The starting design was a 113-residue nanobody modelled against uroporphyrinogen-III synthase from the Rhizobium/Agrobacterium group. All structures and binding outcomes described here were computed, and none was measured. Numbering runs sequentially along each chain and follows no antibody scheme.

Target sequence: MRVLVTRPERAAARTLERLRALGHDPVAFPVTAAEQHPQPVREALEKPHSAILVTSAEAVRVLRSLDDTVSRHLGETVFAVGEATATALRETGFSDVRIAEGTGASMIRLFGEEFTHLAATSPLLYLAGYPRSPALEAGLADLGAAANVVEAYRMHPIPLASEAVEAALRHPPADAVLFYSRETARQFFKVTTGDALGALLGVPLLCLSANVSEAIPDNLHSNIRVAAGPDEESLLALL

Starting nanobody: QVQLQESGGGLVQAGGSLRLSCAASGNIFSLYVMGWYRQAPGKEREFVAAIWFLGSTIYADSVKGRFTISRDNAKNTVYLQMNSLKPEDTAVYYCASLVSTYWGQGTQVTVSS

Predicted complex (target, then binder):
Amino acid sequence: MRVLVTRPERAAARTLERLRALGHDPVAFPVTAAEQHPQPVREALEKPHSAILVTSAEAVRVLRSLDDTVSRHLGETVFAVGEATATALRETGFSDVRIAEGTGASMIRLFGEEFTHLAATSPLLYLAGYPRSPALEAGLADLGAAANVVEAYRMHPIPLASEAVEAALRHPPADAVLFYSRETARQFFKVTTGDALGALLGVPLLCLSANVSEAIPDNLHSNIRVAAGPDEESLLALL
Amino acid sequence: QVQLQESGGGLVQAGGSLRLSCAASGNIFSLYVMGWYRQAPGKEREFVAAIWFLGSTIYADSVKGRFTISRDNAKNTVYLQMNSLKPEDTAVYYCASLVSTYWGQGTQVTVSS
């Protein structure tokens, strides 16, 4: 099947490899891009901190870009929001990686006592993105756990011209579109207007979860397919 | 502001090759998605190829397998390698920023039979 993949460009590349291995004909159509902020992260790492909190593989890519600076910190405790972030941290060389269950709230639930203890000696260092859920910051504040929050990266919409959107949908026609996040789906539909929106009539819109499907315009609701579970295997099973 | 300057057009025999270049200036997000369009006399402008900043590509069916879009981010330059050229590839080729709908002045490609 011809499958349109709207994930950020680096994540789309991995998804395309998997789809090709399954015999599909995928195409990347990224609608967001990360702006990395390595210098603020470098400066923050050189100040006292008791542990590092990381909520995205994008922040890990920023850490990795710091070469000599990050090498001095590889023995420090790092708390990862989930498995993908933890894998990226271990590949960078961190030896003490703690893993939560995919959300900032789960980091607070699983590690809150440890955060309070660590923050008593030096502030925690939270390498954050923008936009982000407030849950981790709010939870740290509720615990009284001091944290230095650093914007390691910022996600920007790519305000694609309608001609580019039409080209992606019509050359050749898409058989399905994948959505992994509500925010990416919202951005996709911000740029998919007019005649380009007409190209989606009758095209399956595959959503990782019901939350993601909330971004789909009302006139395309009959096209929505929601994965049985919030994982890539379940999403790709809808093809 | 985005500024685009095409070069590399010319006359070529059918079956031949040409390489188009586009020197671009602008910020990273205005140049994030670059592309080539073409317009033959009396026809509407048509999409040829697009390339994202990290190298993701899309091609029109009419050029897939014959044309290759690439970019050099250090030089802010986009390329279109055109192989196995056909007379129907004759057109003015435009470099474009697909973020801001900004176009270059175009470069003529003429493919003789």

The binder's CDR2 gathered around target E9, hydrogen bonding to it through L54, G55 and S56, while binder W52 lay against target E9, F29 and P30. CDR1 met the target strands at A33, E35 and H156, and CDR3 lay along the target loop at P159 and A161. Binder F47 and I58 rested on target helix residues A167 and A168, respectively.

## Variant 1: positions 32 and 59

The first variant combined Y to E at position 32 in CDR1 with Y to H at position 59 in CDR2. Y32 had hydrogen bonded to target E9 and touched A33 and I158; Y59 had only grazed target H171. The variant was a better predicted binder and became the baseline.

E32 made no lasting contact, and H59 just brushed target A167. The pose shifted, moving binder V33 from target L160 to I158 and binder F47 from target A167 to A161 and A164. Binder K64 also left the like-charged target R2. The gain may have come from this reseating, and neither change can be credited alone.

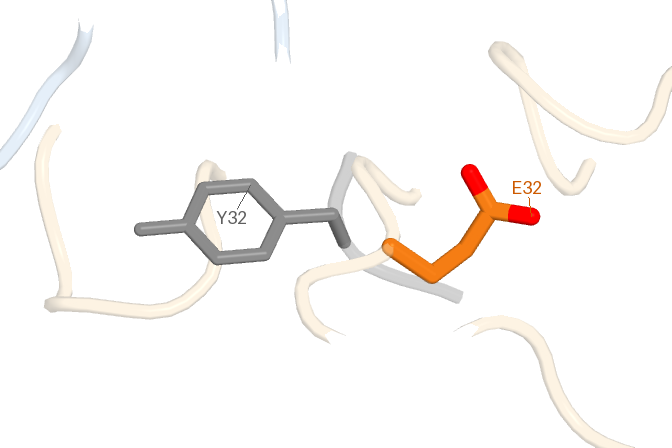
Y to E at position 32, with the old binder laid onto the new pose: the old side chain is gray and the new one orange, and target residues, blue in these close-ups, are too distant to be drawn. Only one of the repeated predictions is pictured each time, with dashes for its possible hydrogen bonds; the text counts only contacts that most of the models share.

## Variant 2: position 29

The change was F to N at position 29 in CDR1, where the ring had rested on target A34, E35 and H156. It was predicted to diminish binding.

N29 only skimmed target E35, Q36 and P38, and binder W52 lost its hydrogen bond to the target P30 backbone. A new salt bridge from binder E32 to target R10 did not compensate. The small amide probably could not cover the strand surface as the ring had.

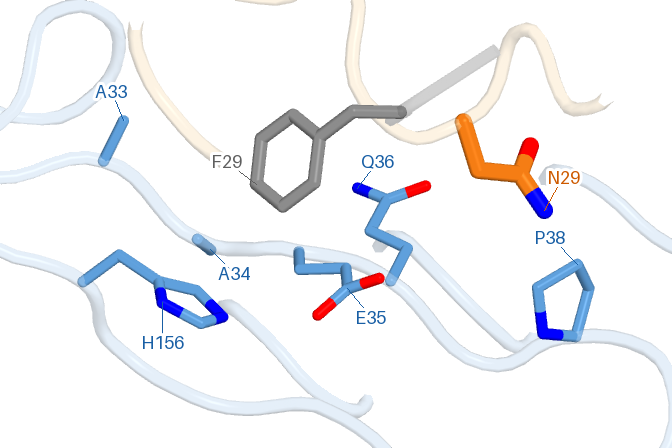
F to N at position 29, with target A34, E35, Q36, P38 and H156.

## Variant 3: position 58

Binder I58 sat against target F29, A164, A167 and A168. Changing I to P at position 58 gave a much poorer predicted binder.

The variant could not be placed reliably on the target. Proline probably both shortened the hydrophobic reach and disturbed the strand leaving CDR2.

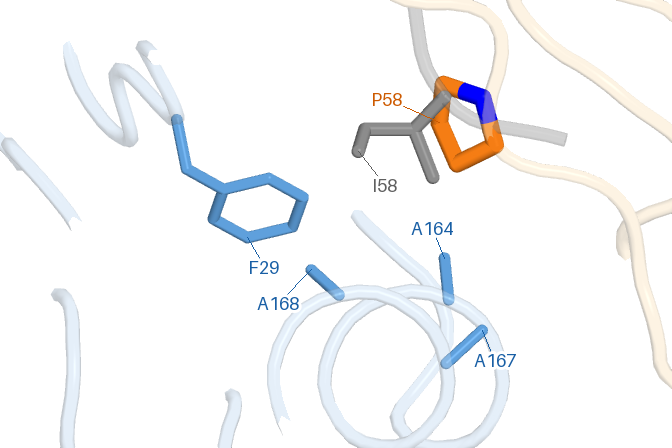
I to P at position 58, with target F29, A164, A167 and A168.

## Variant 4: positions 30 and 31

This variant paired S to R at position 30 with L to Q at position 31. S30 had hydrogen bonded to the backbone of target Q36, and L31 had touched target A34. Predicted binding was essentially unchanged, and the baseline was kept.

R30 only grazed target Q36, while Q31 retained the contact with target A34. Neither the serine's hydrogen bond nor a hydrophobic residue at 31 appeared essential.

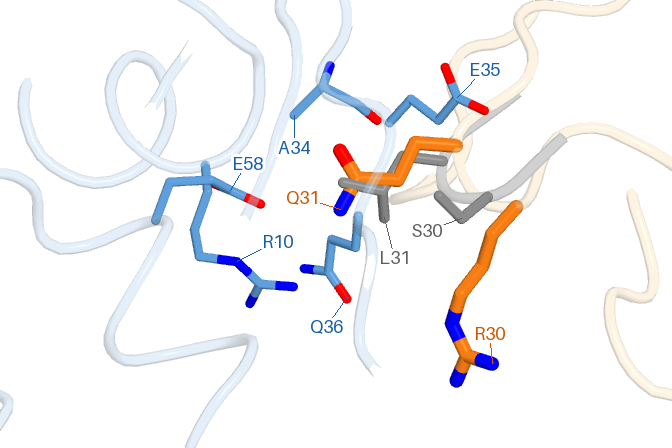
S to R at position 30 and L to Q at position 31, with target R10, A34, E35 and Q36.

## Variant 5: positions 29 and 58

Here F to Q at position 29 accompanied I to W at position 58. The old residues had covered the target strands near E35 and the target helix near A168, respectively. Together the changes were predicted to diminish binding sharply.

In a shifted pose, Q29 made glancing contacts with target H156, P157 and P159, and W58 lay on target V27, A167 and A168. Binder F47 left target A161 and A164, and binder E32 approached the like-charged target E9. Either change could have caused the loss.

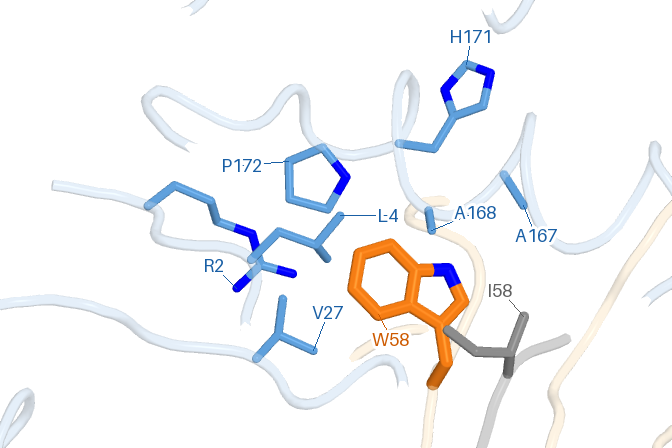
I to W at position 58, with target V27, A167, A168 and H171.

## Variant 6: positions 52 and 100

The changes were W to F at position 52 and S to T at position 100. W52 had touched target E9, F29, P30, I158 and L160 and hydrogen bonded to the P30 backbone; S100 had no stable contact. The result was a far poorer predicted binder.

F52 kept only target F29 and P30, and T100 stayed unengaged. The pose moved, taking binder F29 off the target strands. The contacts pointed to position 52, although the pair could not establish that.

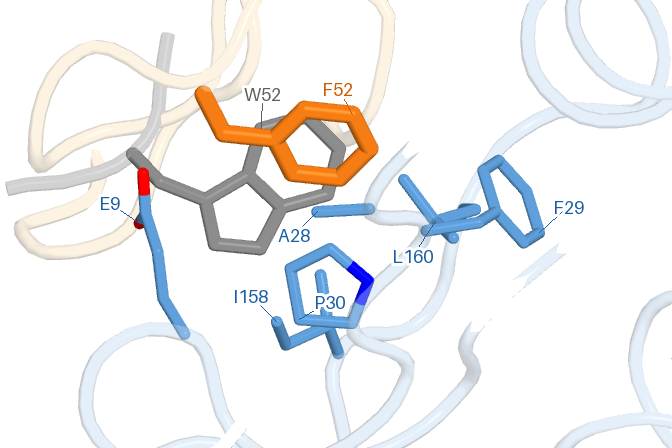
W to F at position 52, with target E9, F29, P30, I158 and L160.

## Variant 7: position 58

Next, I to W at position 58 was made alone, replacing the side chain that lay between target F29 and the helix bearing A164 to A168. Predicted binding was greatly diminished.

No dependable pose emerged, suggesting that the indole was too bulky for this site. This change could by itself have explained the loss in variant 5.

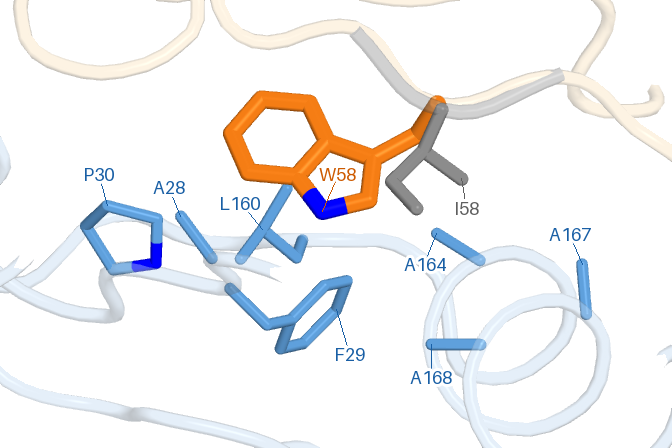
I to W at position 58, laid onto the baseline pose, with target F29, A164, A167 and A168.

## Variant 8: position 54

Binder L54 touched target E9 and R10 and hydrogen bonded to E9 through its backbone. With L to P at position 54, the nanobody was a much poorer predicted binder.

Its placement on the target was uncertain. Proline has no backbone NH to donate to a carboxylate, and it may also have distorted the turn around target E9.

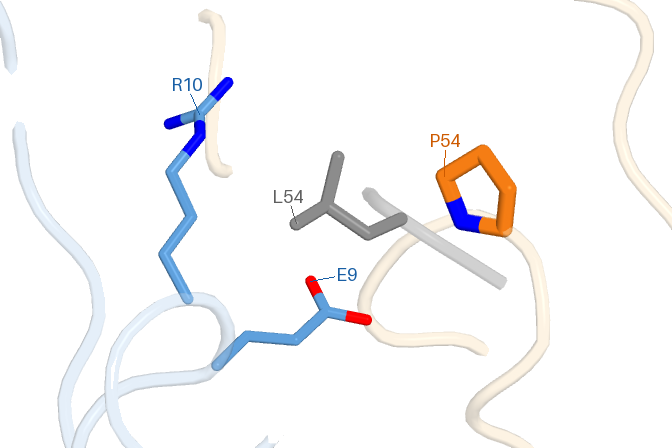
L to P at position 54, laid onto the baseline pose, with target E9 and R10.

## Variant 9: position 52

This variant isolated W to F at position 52, where tryptophan had spanned target E9, F29, P30, I158 and L160. The change was predicted to diminish binding severely.

F52 again reached only target F29 and P30, the pose shifted, and binder F29 lost target A34, E35 and H156. An aromatic ring was evidently not enough. The indole's breadth and its NH, which can donate to the target P30 backbone, probably both mattered.

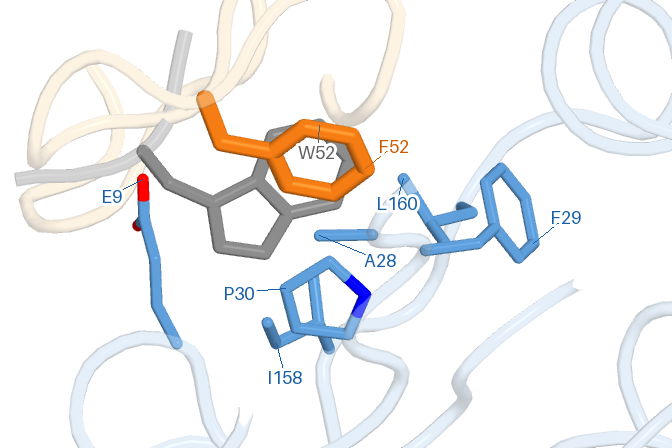
W to F at position 52, with target E9, F29, P30, I158 and L160.

## Variant 10: positions 30 and 55

S to L at position 30 was combined with G to S at position 55. S30 had hydrogen bonded to the target Q36 backbone, and the G55 backbone to target E9. This was a far poorer predicted binder.

L30 found no stable partner, while S55 kept the bond to target E9. The pose shifted, binder F29 left target A34 and E35, and binder K64 returned to the vicinity of target R2. Losing glycine may have strained the turn, but the two effects were not separated.

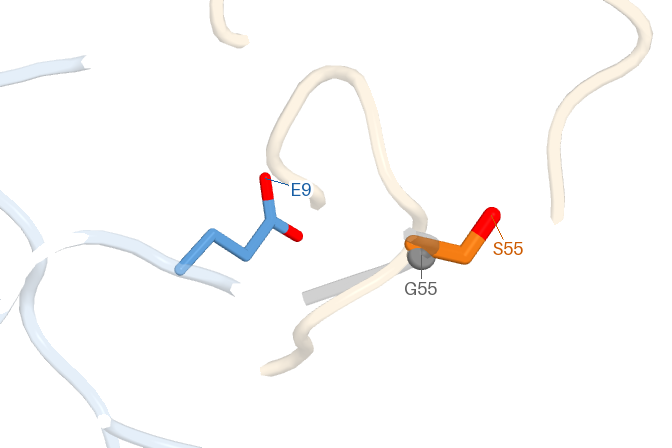
G to S at position 55, with target E9.

## Variant 11: positions 30 and 56

The changes were S to W at position 30 and S to Y at position 56. S30 had bonded to the target Q36 backbone, and S56 to target E9 through both backbone and side chain. The variant was neither a better nor a poorer predicted binder, so the baseline stood.

W30 lay against target R10, and Y56 against target E9, L16 and A28. This added surface may have offset the hydrogen bonds lost at binder positions 30, 55 and 56, along with binder F29's lost contacts with target A34 and H156.

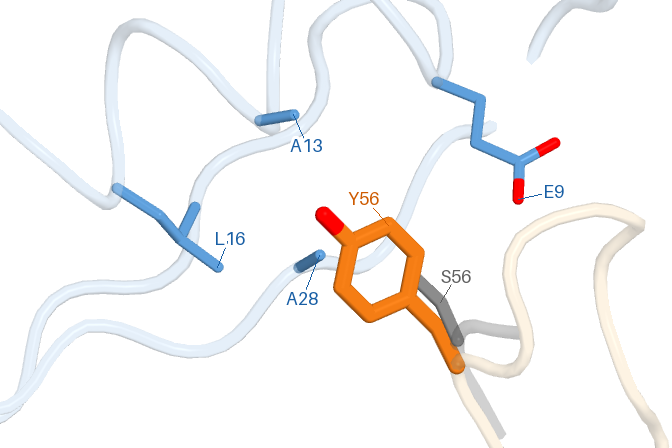
S to Y at position 56, with target E9, A13, L16 and A28.

## Variant 12: position 30

S to P at position 30 replaced the serine bonded to the target Q36 backbone. It was predicted to diminish binding substantially.

The proline made no persistent contact, and in the shifted pose binder F29 lost target A34, E35 and H156. Because variants with arginine or tryptophan here had held level, a constrained CDR1 backbone was a likelier cause than the missing hydrogen bond.

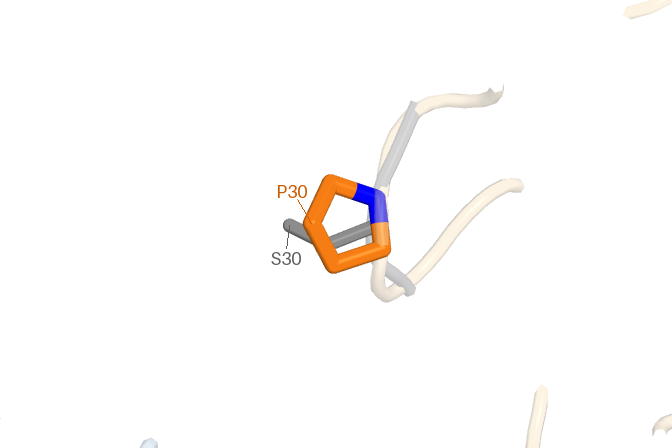
S to P at position 30, with the old binder laid onto the new pose and no target residue near enough to be drawn.

## Variant 13: positions 54 and 56

This variant joined L to I at position 54 with S to K at position 56. Both old residues had hydrogen bonded to target E9, and L54 had also touched target R10. The pair made a much poorer predicted binder.

No trustworthy pose was obtained. The beta-branched isoleucine may have fitted the turn badly, or the lysine may have been unfavorable near target R20; the cause remained unresolved.

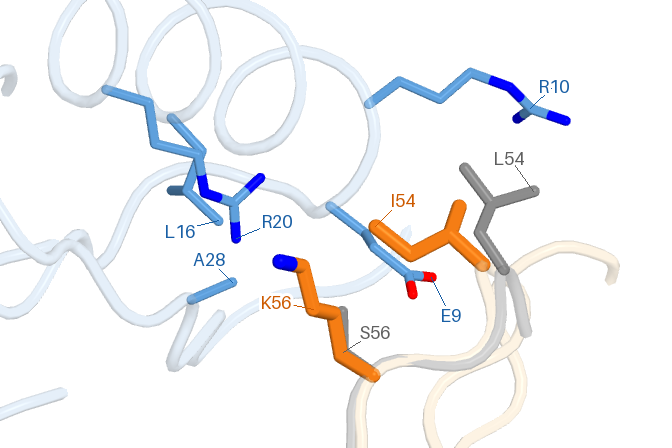
L to I at position 54 and S to K at position 56, laid onto the baseline pose, with target E9, R10, L16 and R20.

## Variant 14: positions 29 and 53

F to Y at position 29 came with F to A at position 53. Binder F29 had rested on target A34, E35 and H156, and the F53 backbone had bonded to target E9. The changes were predicted to diminish binding.

Y29 retained target E35 and H156, and A53 kept the backbone bond. Binder E32 moved near the like-charged target E9, while binder F47 lost target A161 and binder V99 lost target H156. These indirect effects may explain the decline, but could not be assigned to either change.

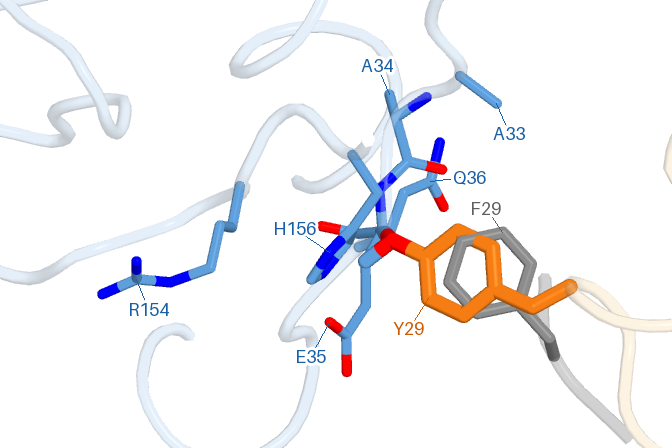
F to Y at position 29, with target A34, E35, R154 and H156.

## Variant 15: position 31

Binder L31 had touched target A34. Changing L to E at position 31 was predicted to boost binding, and this variant became the baseline.

E31 formed a salt bridge with target R10, although binder F29 lost contact with target A34. Glutamine, similar in size but neutral, had brought no gain in variant 4, so the negative charge was probably responsible.

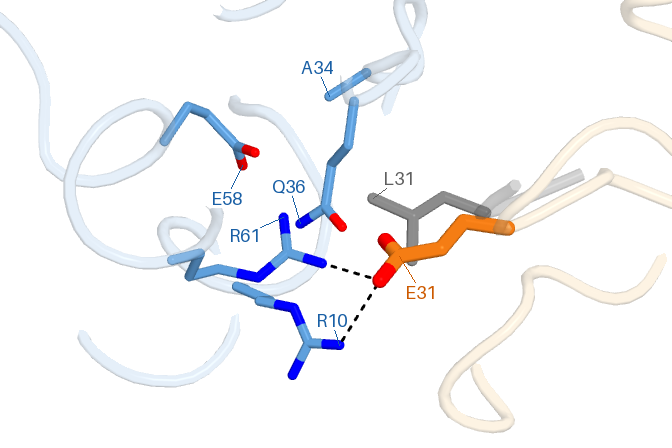
L to E at position 31, with target R10, A34, E58 and R61.

## Variant 16: position 98

The change was L to N at position 98 in CDR3, where leucine had lain against target I158 and L160. The variant was a far poorer predicted binder than the new baseline.

N98 only brushed target P159 and L160. The salt bridge from binder E31 to target R10 disappeared, as did contacts from binder F47 and D61 to target A161 and A167, respectively. A polar amide probably suited this hydrophobic loop poorly.

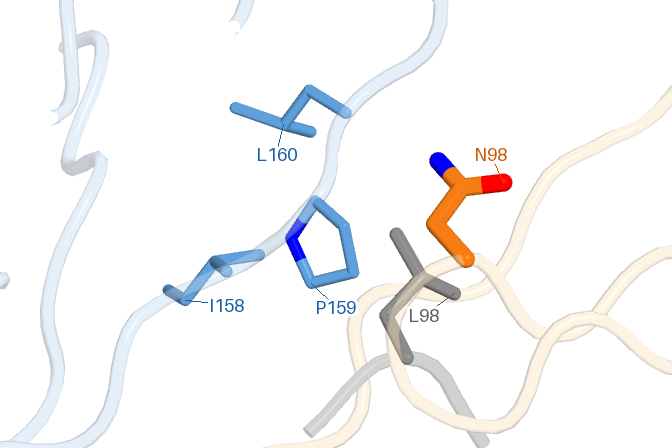
L to N at position 98, with target I158, P159 and L160.

## Variant 17: positions 30 and 52

S to Y at position 30 was paired with W to K at position 52. S30 now only skimmed target A34, E35 and Q36, whereas W52 touched target E9, F29, P30 and L160 and bonded to the P30 backbone. Predicted binding was sharply diminished.

The complex could not be modelled with confidence. Given variant 9, placing a flexible, charged lysine in the tryptophan's largely nonpolar site was the likelier cause, though it was not isolated.

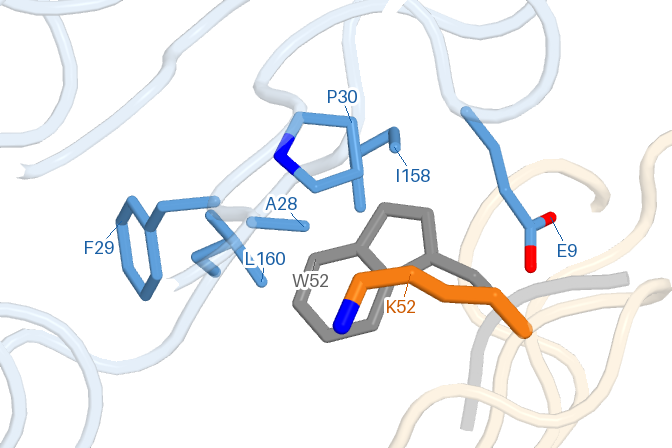
W to K at position 52, laid onto the baseline pose, with target E9, F29, P30 and L160.

## The final design

Variant 15 was the best overall, carrying L to E at position 31, Y to E at position 32 and Y to H at position 59. It was a far better predicted binder than the starting design, and its interface was modelled with confidence.

Final nanobody: QVQLQESGGGLVQAGGSLRLSCAASGNIFSEEVMGWYRQAPGKEREFVAAIWFLGSTIHADSVKGRFTISRDNAKNTVYLQMNSLKPEDTAVYYCASLVSTYWGQGTQVTVSS

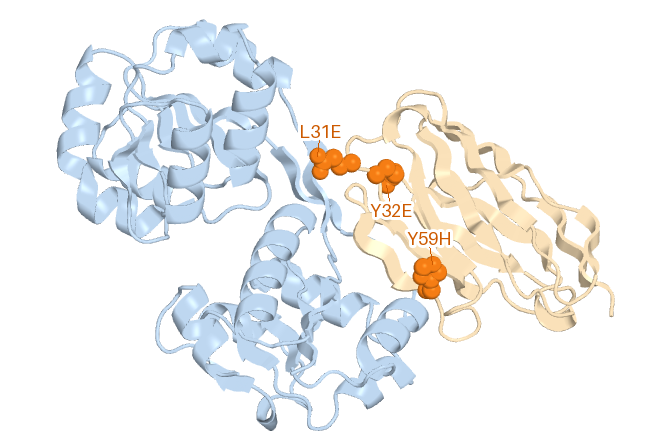
The final complex, with the target pale blue, the binder pale orange and the side chains that differ from the start as orange spheres.

## What the predictions favor

The predictions favor a CDR2 turn whose backbone at positions 53 to 56 hydrogen bonds to target E9, with leucine at 54 and glycine at 55 the safest choices. They favor tryptophan at binder position 52 against target F29 and P30, isoleucine at 58 against target F29, A164 and A168, and a hydrophobic residue such as leucine at 98 against target I158 and L160. In CDR1, phenylalanine is preferred at 29 over target E35 and H156, and glutamate at 31 to pair with target R10.

Binder E32 and H59 were favored as a pair without strong contacts of their own. Binder V33, F47, D61, K64 and V99 completed the modelled interface but were never varied. Positions 30 and 56 accepted large side chains in some combinations, without predicted gain.

The predictions argue against proline at binder positions 30, 54 and 58, a smaller ring at 52, tryptophan at 58, and small polar residues at 29 or 98.